# Swapping antibody residues against a KTSC domain-containing protein

The target is a KTSC domain-containing protein from Chitinophagaceae.

Target sequence: MPSTVIEYISYDAATQVLKVHFLSGAVYAYNDVPENIYEAFKKYKSKGTFLNKYIKDKYDFERIN

Starting antibody Fv, numbered sequentially along each chain: VH: EVQLQQSGTVLARPGTSVKMSCKASGYTFTKYNMHWVKQRPGQGLEWIGSINPYTGRTNYKQKFKGKAKLTAVTSASTAYMEVNSLTNEDSAVYYCTRDDSRSGFDYWGQGTLVTVSA VL: DIQMTQTTSSLSASLGDRVTIGCRASQDILNYLNWYQQKPDGAVRLLIYYADKLQSGVPSRFSGSGSGTHFSLTISNLEQEDIGTYFCHQDILIPYTFGSGTKLEIK

Predicted structure:
């Protein structure tokens, strides 16, 4: 699936925080995401599908803006 | 050389708590998450949860939330697990293991045997 | 939760044999599949990570294959030291889960 909702993602390995930047300007921080999960996310063709399948229901999160 | 040295065998009564330790050496303790794994006699391996020693944040398998508590003391390079309200179901060997977040659980402690009996 | 299935609970083989141990995931885990050996004394070590990558210090007679939902561990030229129980493990989705294990005995 195309990832038209997500603009880009970023990751801080020391804190294990994954940030998801949406085209709307919203930014969500997902806590305790392992680096291998971030690497899988980066490579997956549909960012939206990956987020829903592997991230959204598993990691605590907060909107940071 | 990376080593994870776990505390010794515990004989405990039901309803009490046990706190076991996992002392790390040979690497920068705060750069790798620590995981805990349970193995009941004659059974397989069950993931309990993890701690990021840099942030102190924890993750637990649902059945262990409120049952197990993971902590870390960075100045001592030591991770701890406390298991409360012990029952016979808690009798197991408990392993600590290091998460090399790109290559699985690459180093394991020798295990701590906990036996809960009346 | 992702269920990891190792259908074969035990197997017996001869020195020098080639054996293959299977592992199936209940959903797609990409290549986030690892293999561990537990010796009879309880010691556990990582053999294979990311489906087919050999861990440092592990003999090259161990190899892994597969992706998605079907994986295997192959041990060539079985040696006495290979006695133990072999577990697969997925690390794509918490809670992390292990297969039930395959016990290997040398006759």
């Amino acid at each position: 699936m195309p990832s038209t909702v997500i603009e880009y993602i970023s990751y801080d390995a020391a804190t294990q925080v994954l940030k998801v930047h949406f085209l709307s300007g919203a930014v969500y921080a997902y806590n305790d995401v392992p680096e291998n999960i971030y690497e899988a996310f980066k490579k997956y063709k549909s960012k939206g599908t990956f987020l829903n399948k592997y991230i959204k229901d598993k990691y605590d999160f907060e909107r940071i803006n | 050389e990376v080593q994870l040295q776990q505390s010794g065998t515990v004989l405990a009564r039901p309803g009490t708590s046990v706190k076991m330790s996992c002392k790390a050496s040979g690497y920068t303790f705060t750069k790798y998450n620590m995981h805990w794994v349970k193995q009941r006699p004659g059974q397989g391996l069950e993931w309990i949860g993890s701690i990021n020693p840099y942030t102190g944040r924890t993750n637990y398998k649902q059945k262990f939330k409120g049952k197990a508590k993971l902590t870390a003391v960075t100045s001592a390079s030591t991770a701890y697990m406390e298991v409360n309200s012990l029952t016979n179901e808690d009798s197991a060997v408990y392993y600590c293991t290091r998460d090399d977040s790109r290559s699985g659980f690459d180093y394991w402690g020798q295990g701590t045997l906990v036996t809960v009996s009346a | 939760d992702i269920q990891m299935t190792q259908t074969t609970s035990s197997l017996s083989a001869s020195l020098g044999d080639r054996v293959t141990i299977g592992c199936r995931a209940s959903q797609d885990i990409l290549n986030y599949l690892n293999w561990y050996q537990q010796k009879p004394d309880g010691a556990v070590r990582l053999l294979i990570y990311y489906a087919d990558k050999l861990q440092s210090g592990v003999p090259s007679r161990f190899s892994g294959s597969g992706s998605g939902t079907h994986f295997s561990l192959t041990i060539s030229n079985l040696e006495q030291e290979d006695i133990g129980t072999y577990f697969c493990h997925q690390d794509i989705l918490i809670p992390y889960t292990f297969g039930s294990g395959t016990k290997l005995e040398i006759k």

All structures and binding outcomes here come from computer predictions, with none measured experimentally.

1. Q: What does glutamate in place of heavy-chain Arg57 do? A: It is predicted to destabilize the complex. The arginine rests against the target's Asn31 and Asp32 and forms a salt bridge with the latter, while the glutamate version cannot be placed reliably. Reversing the charge probably turns attraction to that aspartate into repulsion. The starting sequence remains the working design.

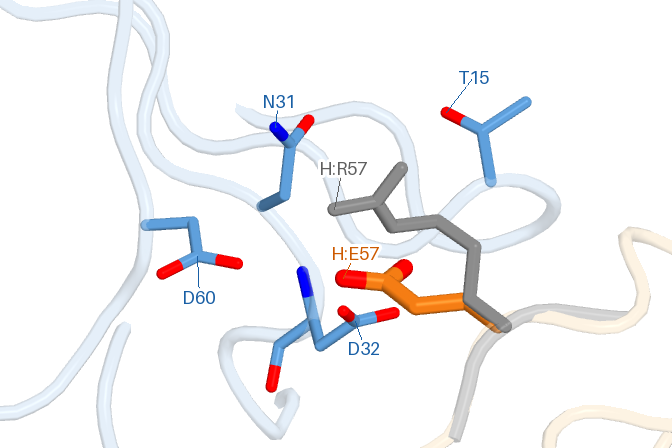
Glutamate in place of heavy-chain Arg57, overlaid on the earlier pose near target Asn31 and Asp32, with the old side chain gray, the new one orange and target residues blue. Throughout, dashed lines are the polar contacts of just the one model drawn; the description keeps to bonds found in a majority of the models.

2. Q: How does arginine in place of light-chain Leu93 fare? A: The model predicts a less stable complex, so leucine stays. Leu93 lies against the target's Tyr54 and Lys58, and with arginine the binding position becomes uncertain. A positive side chain may be unwelcome beside that lysine, and it offers the tyrosine a less hydrophobic partner.

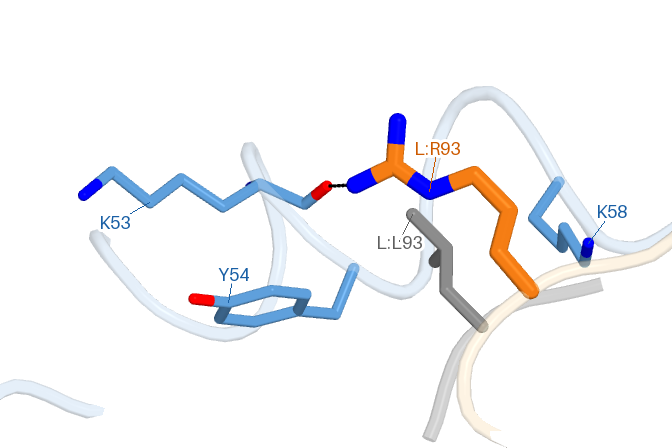
Arginine in place of light-chain Leu93, with target Lys53, Tyr54 and Lys58.

3. Q: What about aspartate in place of light-chain Leu30? A: This swap is predicted to destabilize the complex and is dropped. The leucine only grazes the target's Ala40 and Tyr44, yet the candidate has no dependable binding position. Perhaps even this light contact shields the site from water enough to penalize a charge.

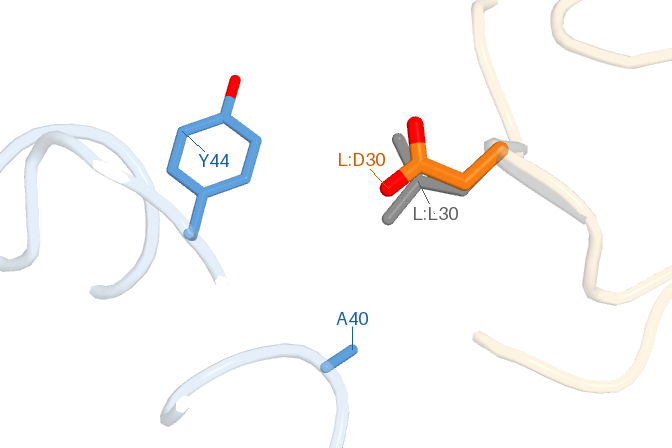
Aspartate in place of light-chain Leu30, overlaid on the earlier pose near target Ala40 and Tyr44.

4. Q: What follows from alanine in place of heavy-chain Thr58? A: The swap is predicted to stabilize the complex, and it joins the working design. The threonine just brushes the target's Asp32, and the alanine makes no lasting contact with the target. These contacts do not explain the gain.

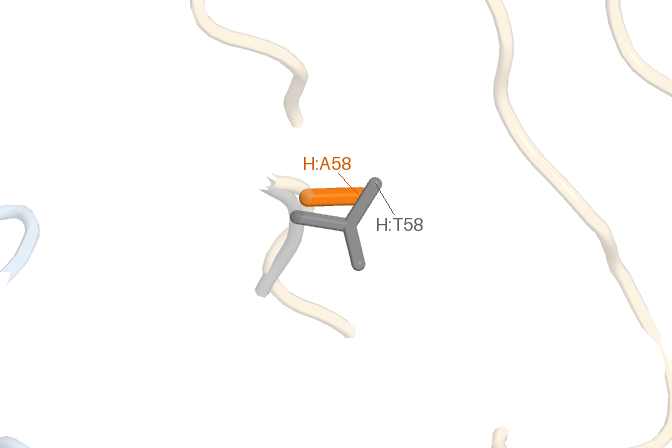
Alanine in place of heavy-chain Thr58, with no target residue near enough to draw.

5. Q: How do threonine in place of heavy-chain Ser101 and aspartate in place of light-chain Tyr32 work together? A: They are predicted to destabilize the complex greatly, and neither is kept. Ser101 touches the target's Glu35 and shares a backbone hydrogen bond with target Asn36. Tyr32 lies against the target's Asn36 and Ala40 and hydrogen-bonds to their backbone. The candidate cannot be positioned with confidence. Aspartate lacks the ring's reach and surface, and threonine's extra methyl may crowd its site, but the effects cannot be separated.

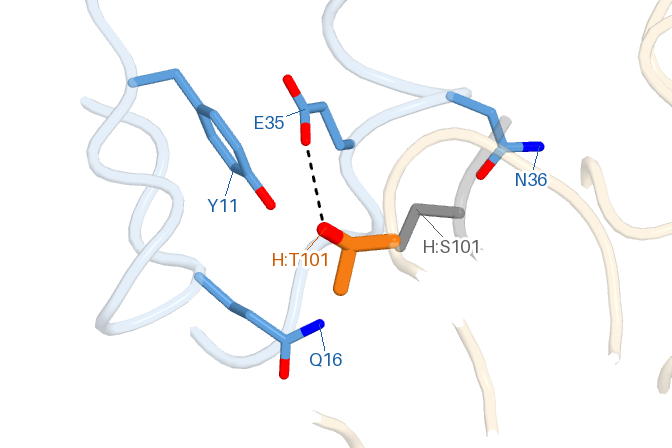
Threonine in place of heavy-chain Ser101, with target Gln16, Glu35 and Asn36.

6. Q: What happens with glycine in place of light-chain Asp28 and isoleucine in place of light-chain Leu93? A: Predicted stability falls, and both are set aside. Glycine keeps the backbone hydrogen bond to target Tyr54, and isoleucine still meets target Tyr54 and Lys58. Elsewhere, light-chain Asp91 loses its backbone hydrogen bond to target Asn36. Glycine's flexibility or isoleucine's different branching could be shifting the loops.

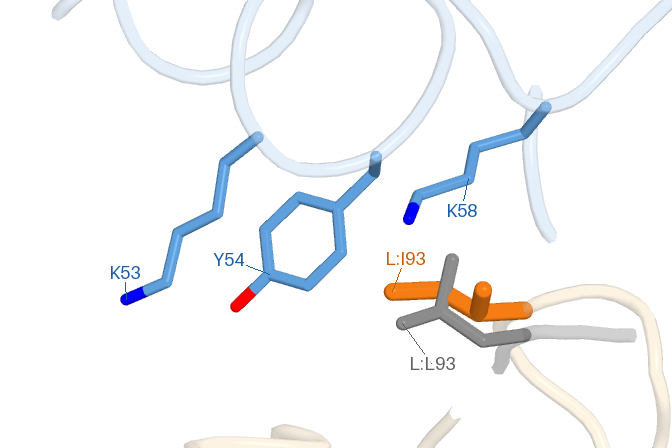
Isoleucine in place of light-chain Leu93, with target Lys53, Tyr54 and Lys58.

7. Q: What is the effect of serine in place of heavy-chain Arg102? A: Predicted stability is about the same, so the working design keeps arginine. The salt bridges to the target's Glu35 and Glu39 disappear, and serine finds no regular partner. Those bridges apparently add little, as often happens when water competes for charged groups.

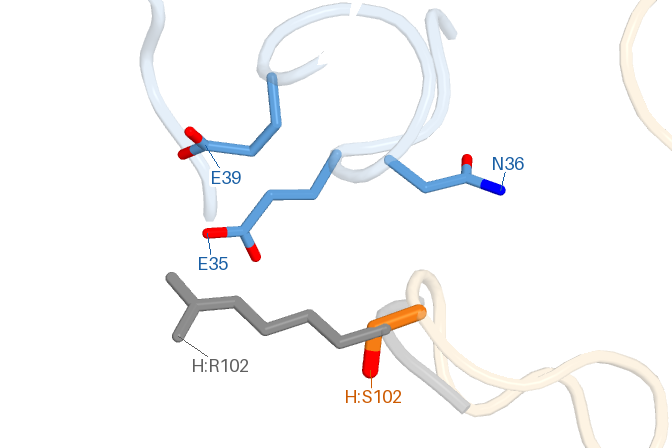
Serine in place of heavy-chain Arg102, with target Glu35, Asn36 and Glu39.

8. Q: What comes of aspartate in place of heavy-chain Asn33 plus threonine in place of heavy-chain Ser101? A: The pair is predicted to destabilize the complex and is not adopted. Asn33 hydrogen-bonds to the target's Gln16, and Ser101 meets target Glu35 and Asn36, whereas the candidate's placement is unreliable. Aspartate adds a charge and removes the amide's hydrogen-bond donor, which may matter. Threonine also appears in candidate 5, but again with a companion, so its own effect is unknown.

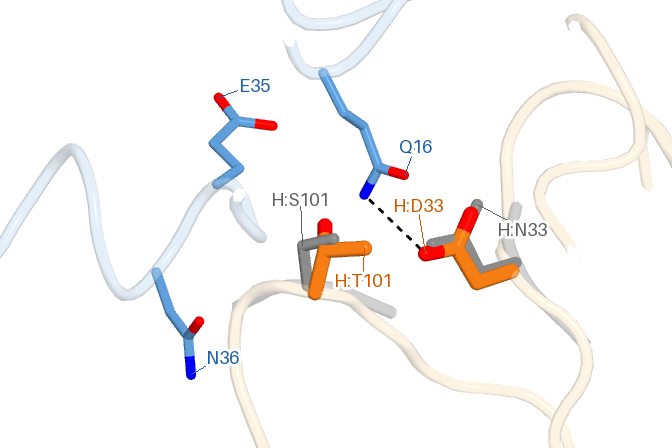
Threonine in place of heavy-chain Ser101 and aspartate in place of heavy-chain Asn33, with target Gln16, Glu35 and Asn36.

9. Q: How does glutamate in place of light-chain Leu30 turn out? A: A large destabilization is predicted, so leucine remains. In the current working design it sits against the target's Tyr44, while the glutamate version has no trustworthy binding position. Together with the aspartate result, this suggests that the aromatic ring prefers a nonpolar neighbor to an acid of either length.

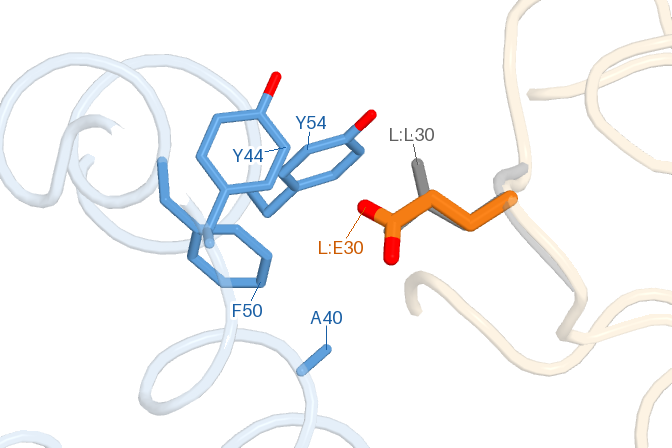
Glutamate in place of light-chain Leu30, overlaid on the earlier pose near target Ala40, Tyr44, Phe50 and Tyr54.

10. Q: What do histidine in place of heavy-chain Tyr32 and glycine in place of heavy-chain Asn59 do? A: Together they are predicted to stabilize the complex greatly, and both enter the working design. Heavy-chain position 32 has no persistent target contact before or after, and glycine gives up the asparagine's contact and hydrogen bond with target Asp32. Heavy-chain Arg102 also loses its salt bridges. Meanwhile, light-chain Ile92 gains contact with target Phe50, and light-chain Ile94 with target Lys58. The antibody may be settling into a snugger light-chain fit, though neither swap can be credited alone.

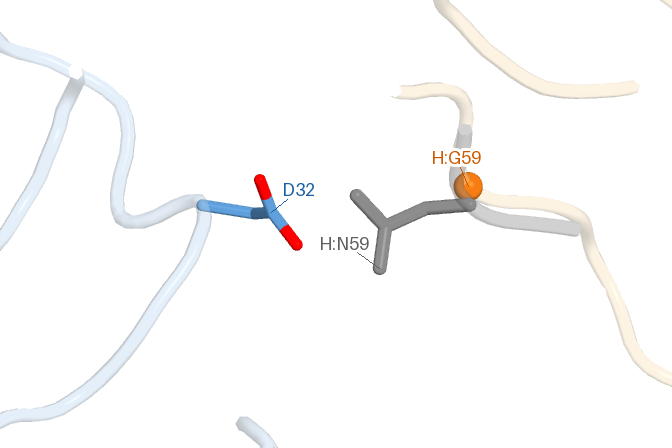
Glycine in place of heavy-chain Asn59, with target Asp32.

11. Q: What does glutamate in place of light-chain Leu30 do in this updated design? A: It is again predicted to destabilize the complex sharply and is discarded. Leucine still leans on target Tyr44, and the candidate's position is again in doubt. The heavy-chain swaps do not seem to make a charge here any easier to accommodate.

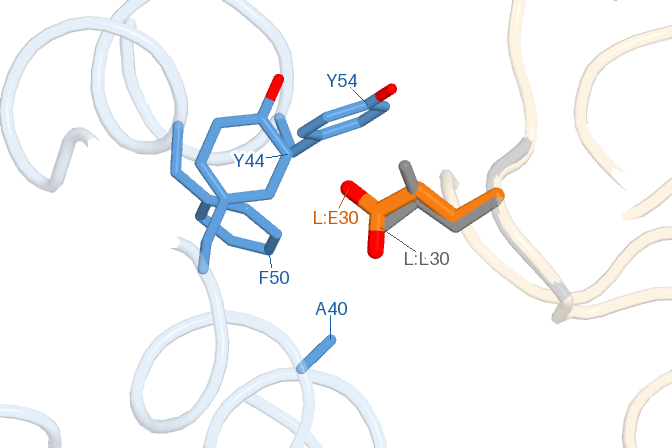
Glutamate in place of light-chain Leu30, superimposed on the earlier pose beside target Ala40, Tyr44, Phe50 and Tyr54.

12. Q: How does asparagine in place of light-chain Asp91 compare? A: It leaves predicted stability essentially unchanged, and aspartate stays. Both residues make a backbone hydrogen bond with the target's Asn36. Their shapes are similar, so the result suggests that the negative charge matters little here.

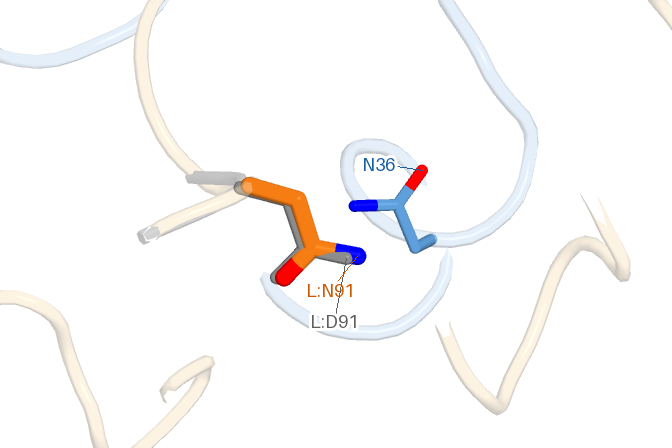
Asparagine in place of light-chain Asp91, with target Asn36.

13. Q: What about serine in place of light-chain Tyr32 with lysine in place of light-chain Ile92? A: The model predicts a far less stable complex, and neither swap carries forward. Tyr32 supplies contact and hydrogen bonds at target Asn36 and Ala40, while Ile92 nestles against target Phe50 and Tyr54. The candidate has no convincing placement. Serine is probably too short to stand in for the ring, and lysine brings a charge to an aromatic patch. Either or both could be responsible.

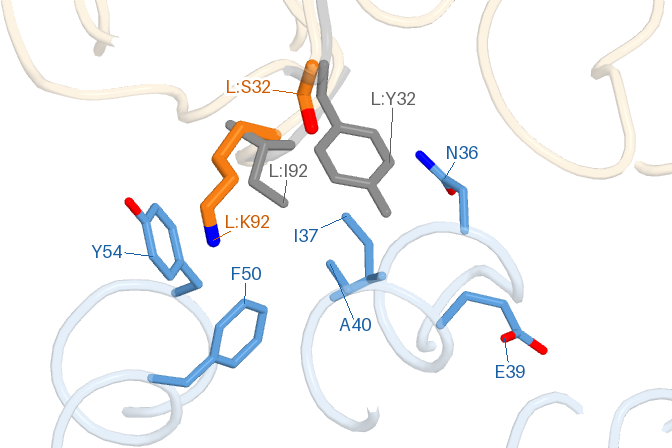
Lysine in place of light-chain Ile92 and serine in place of light-chain Tyr32, overlaid on the earlier pose near target Asn36, Ala40, Phe50 and Tyr54.

14. Q: What results from phenylalanine in place of light-chain Asp91? A: This candidate is predicted to stabilize the complex and becomes the working design. The backbone hydrogen bond with target Asn36 gives way to close contact between that residue and the phenylalanine. Light-chain Tyr32 also gains contact with target Ile37. Since removing the charge with asparagine makes little difference, the benefit probably comes from the ring's size and shape.

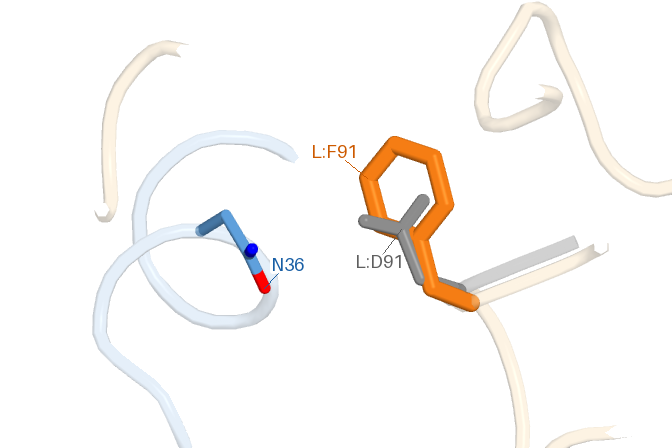
Phenylalanine in place of light-chain Asp91, with target Asn36.

15. Q: With Phe91 in the light chain, how does glutamate in place of light-chain Leu30 fare? A: The predicted destabilization is large, and leucine is retained. Glutamate does hold the contact with target Tyr44. However, light-chain Tyr32 loses its hydrogen bond to the backbone of target Asn36, along with its contacts with target Asn36 and Ile37. Part of the acid's cost may therefore come from unsettling a neighbor in the same loop.

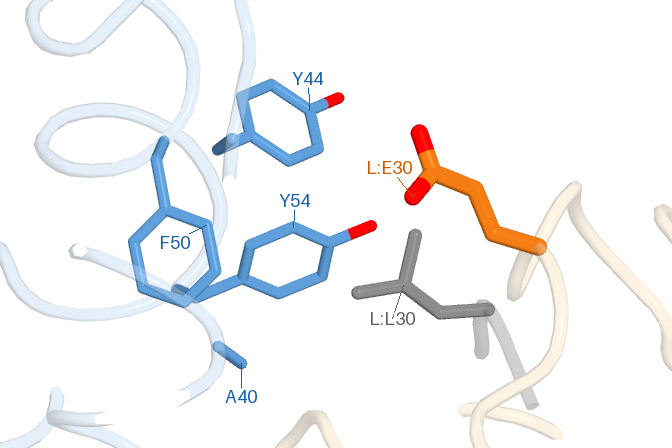
Glutamate in place of light-chain Leu30, with target Ala40, Tyr44, Phe50 and Tyr54.

16. Q: What does methionine in place of light-chain Phe91 do? A: It is predicted to destabilize the complex, so phenylalanine stays. Methionine restores the backbone hydrogen bond with target Asn36 but gives up the close fit against it. Light-chain Tyr32 loses contact with target Ile37, and light-chain Ile94 with target Lys58. A flexible hydrophobic side chain seems to support this region less well than a rigid ring.

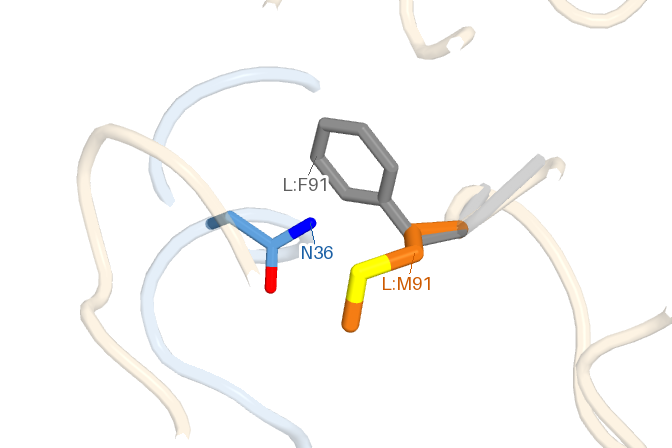
Methionine in place of light-chain Phe91, with target Asn36.

17. Q: How do phenylalanine in place of heavy-chain Tyr54 and glutamate in place of light-chain Leu30 combine? A: They are predicted to destabilize the complex strongly, and the working design is unchanged. The new phenylalanine keeps the contact with target Ala14, while glutamate only skims target Tyr44. In the light chain, Phe91 gains a backbone hydrogen bond to target Asn36, but Tyr32 loses its contact and hydrogen bond there, and Asp28 loses its backbone hydrogen bond to target Tyr54. Glutamate is the likelier cause given its results alone, leaving the heavy-chain swap's effect unresolved.

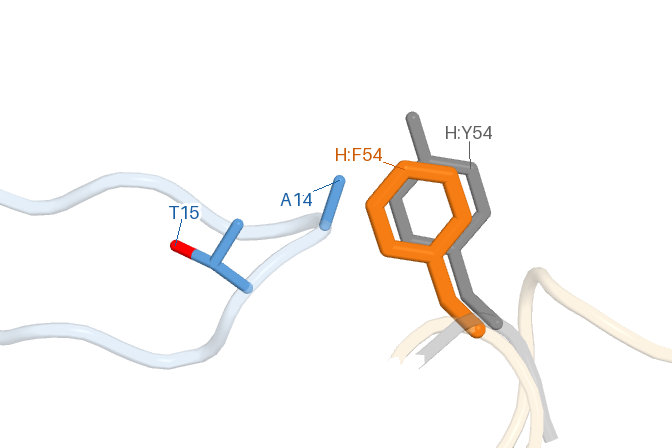
Phenylalanine in place of heavy-chain Tyr54, with target Ala14 and Thr15.

The best design overall is candidate 14, which carries heavy-chain His32, Ala58 and Gly59 and light-chain Phe91. It is predicted to form a far more stable complex than the starting antibody, with a confidently modelled interface.

Final sequence: VH: EVQLQQSGTVLARPGTSVKMSCKASGYTFTKHNMHWVKQRPGQGLEWIGSINPYTGRAGYKQKFKGKAKLTAVTSASTAYMEVNSLTNEDSAVYYCTRDDSRSGFDYWGQGTLVTVSA VL: DIQMTQTTSSLSASLGDRVTIGCRASQDILNYLNWYQQKPDGAVRLLIYYADKLQSGVPSRFSGSGSGTHFSLTISNLEQEDIGTYFCHQFILIPYTFGSGTKLEIK

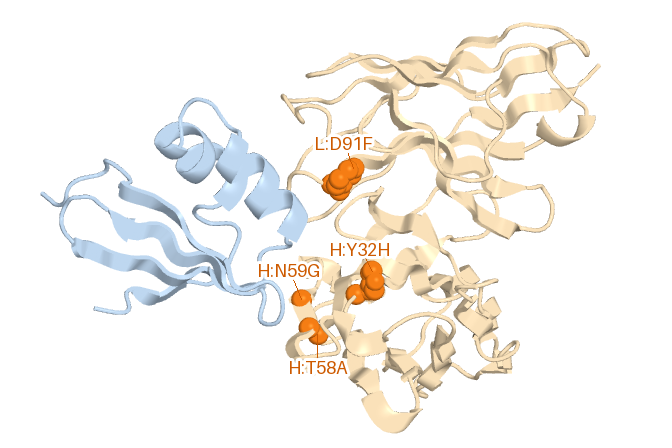
The whole final complex, with the target pale blue, the antibody pale orange and side chains that differ from the start as orange spheres.

For this target, the predictions favor aromatic and nonpolar side chains on the light chain. Tyr32 covers target Asn36, Ile37 and Ala40 and hydrogen-bonds to the backbone there, while a ring at light-chain position 91 fits against target Asn36. Light-chain Leu30 meets target Tyr44, and light-chain Ile92, Leu93 and Ile94 line the patch formed by target Tyr54, Lys58 and Tyr59.

On the heavy chain, the predictions favor positively charged Arg57 opposite target Asp32. The modelled interface also uses the amides of heavy-chain Asn33 and Asn52 at target Gln16, heavy-chain Tyr54 and Thr55 at target Ala14 and Thr15, and the small heavy-chain Ser101 at target Glu35, although none is tested alone. Alanine is favored at heavy-chain position 58, as is the pairing of His32 and Gly59 in that chain. The salt bridges from heavy-chain Arg102 appear dispensable.

Above all, the predictions argue against an acid at light-chain position 30. They also disfavor glutamate at heavy-chain position 57, arginine at light-chain position 93 and, on the evidence of paired swaps only, shrinking light-chain Tyr32 or putting lysine at light-chain position 92.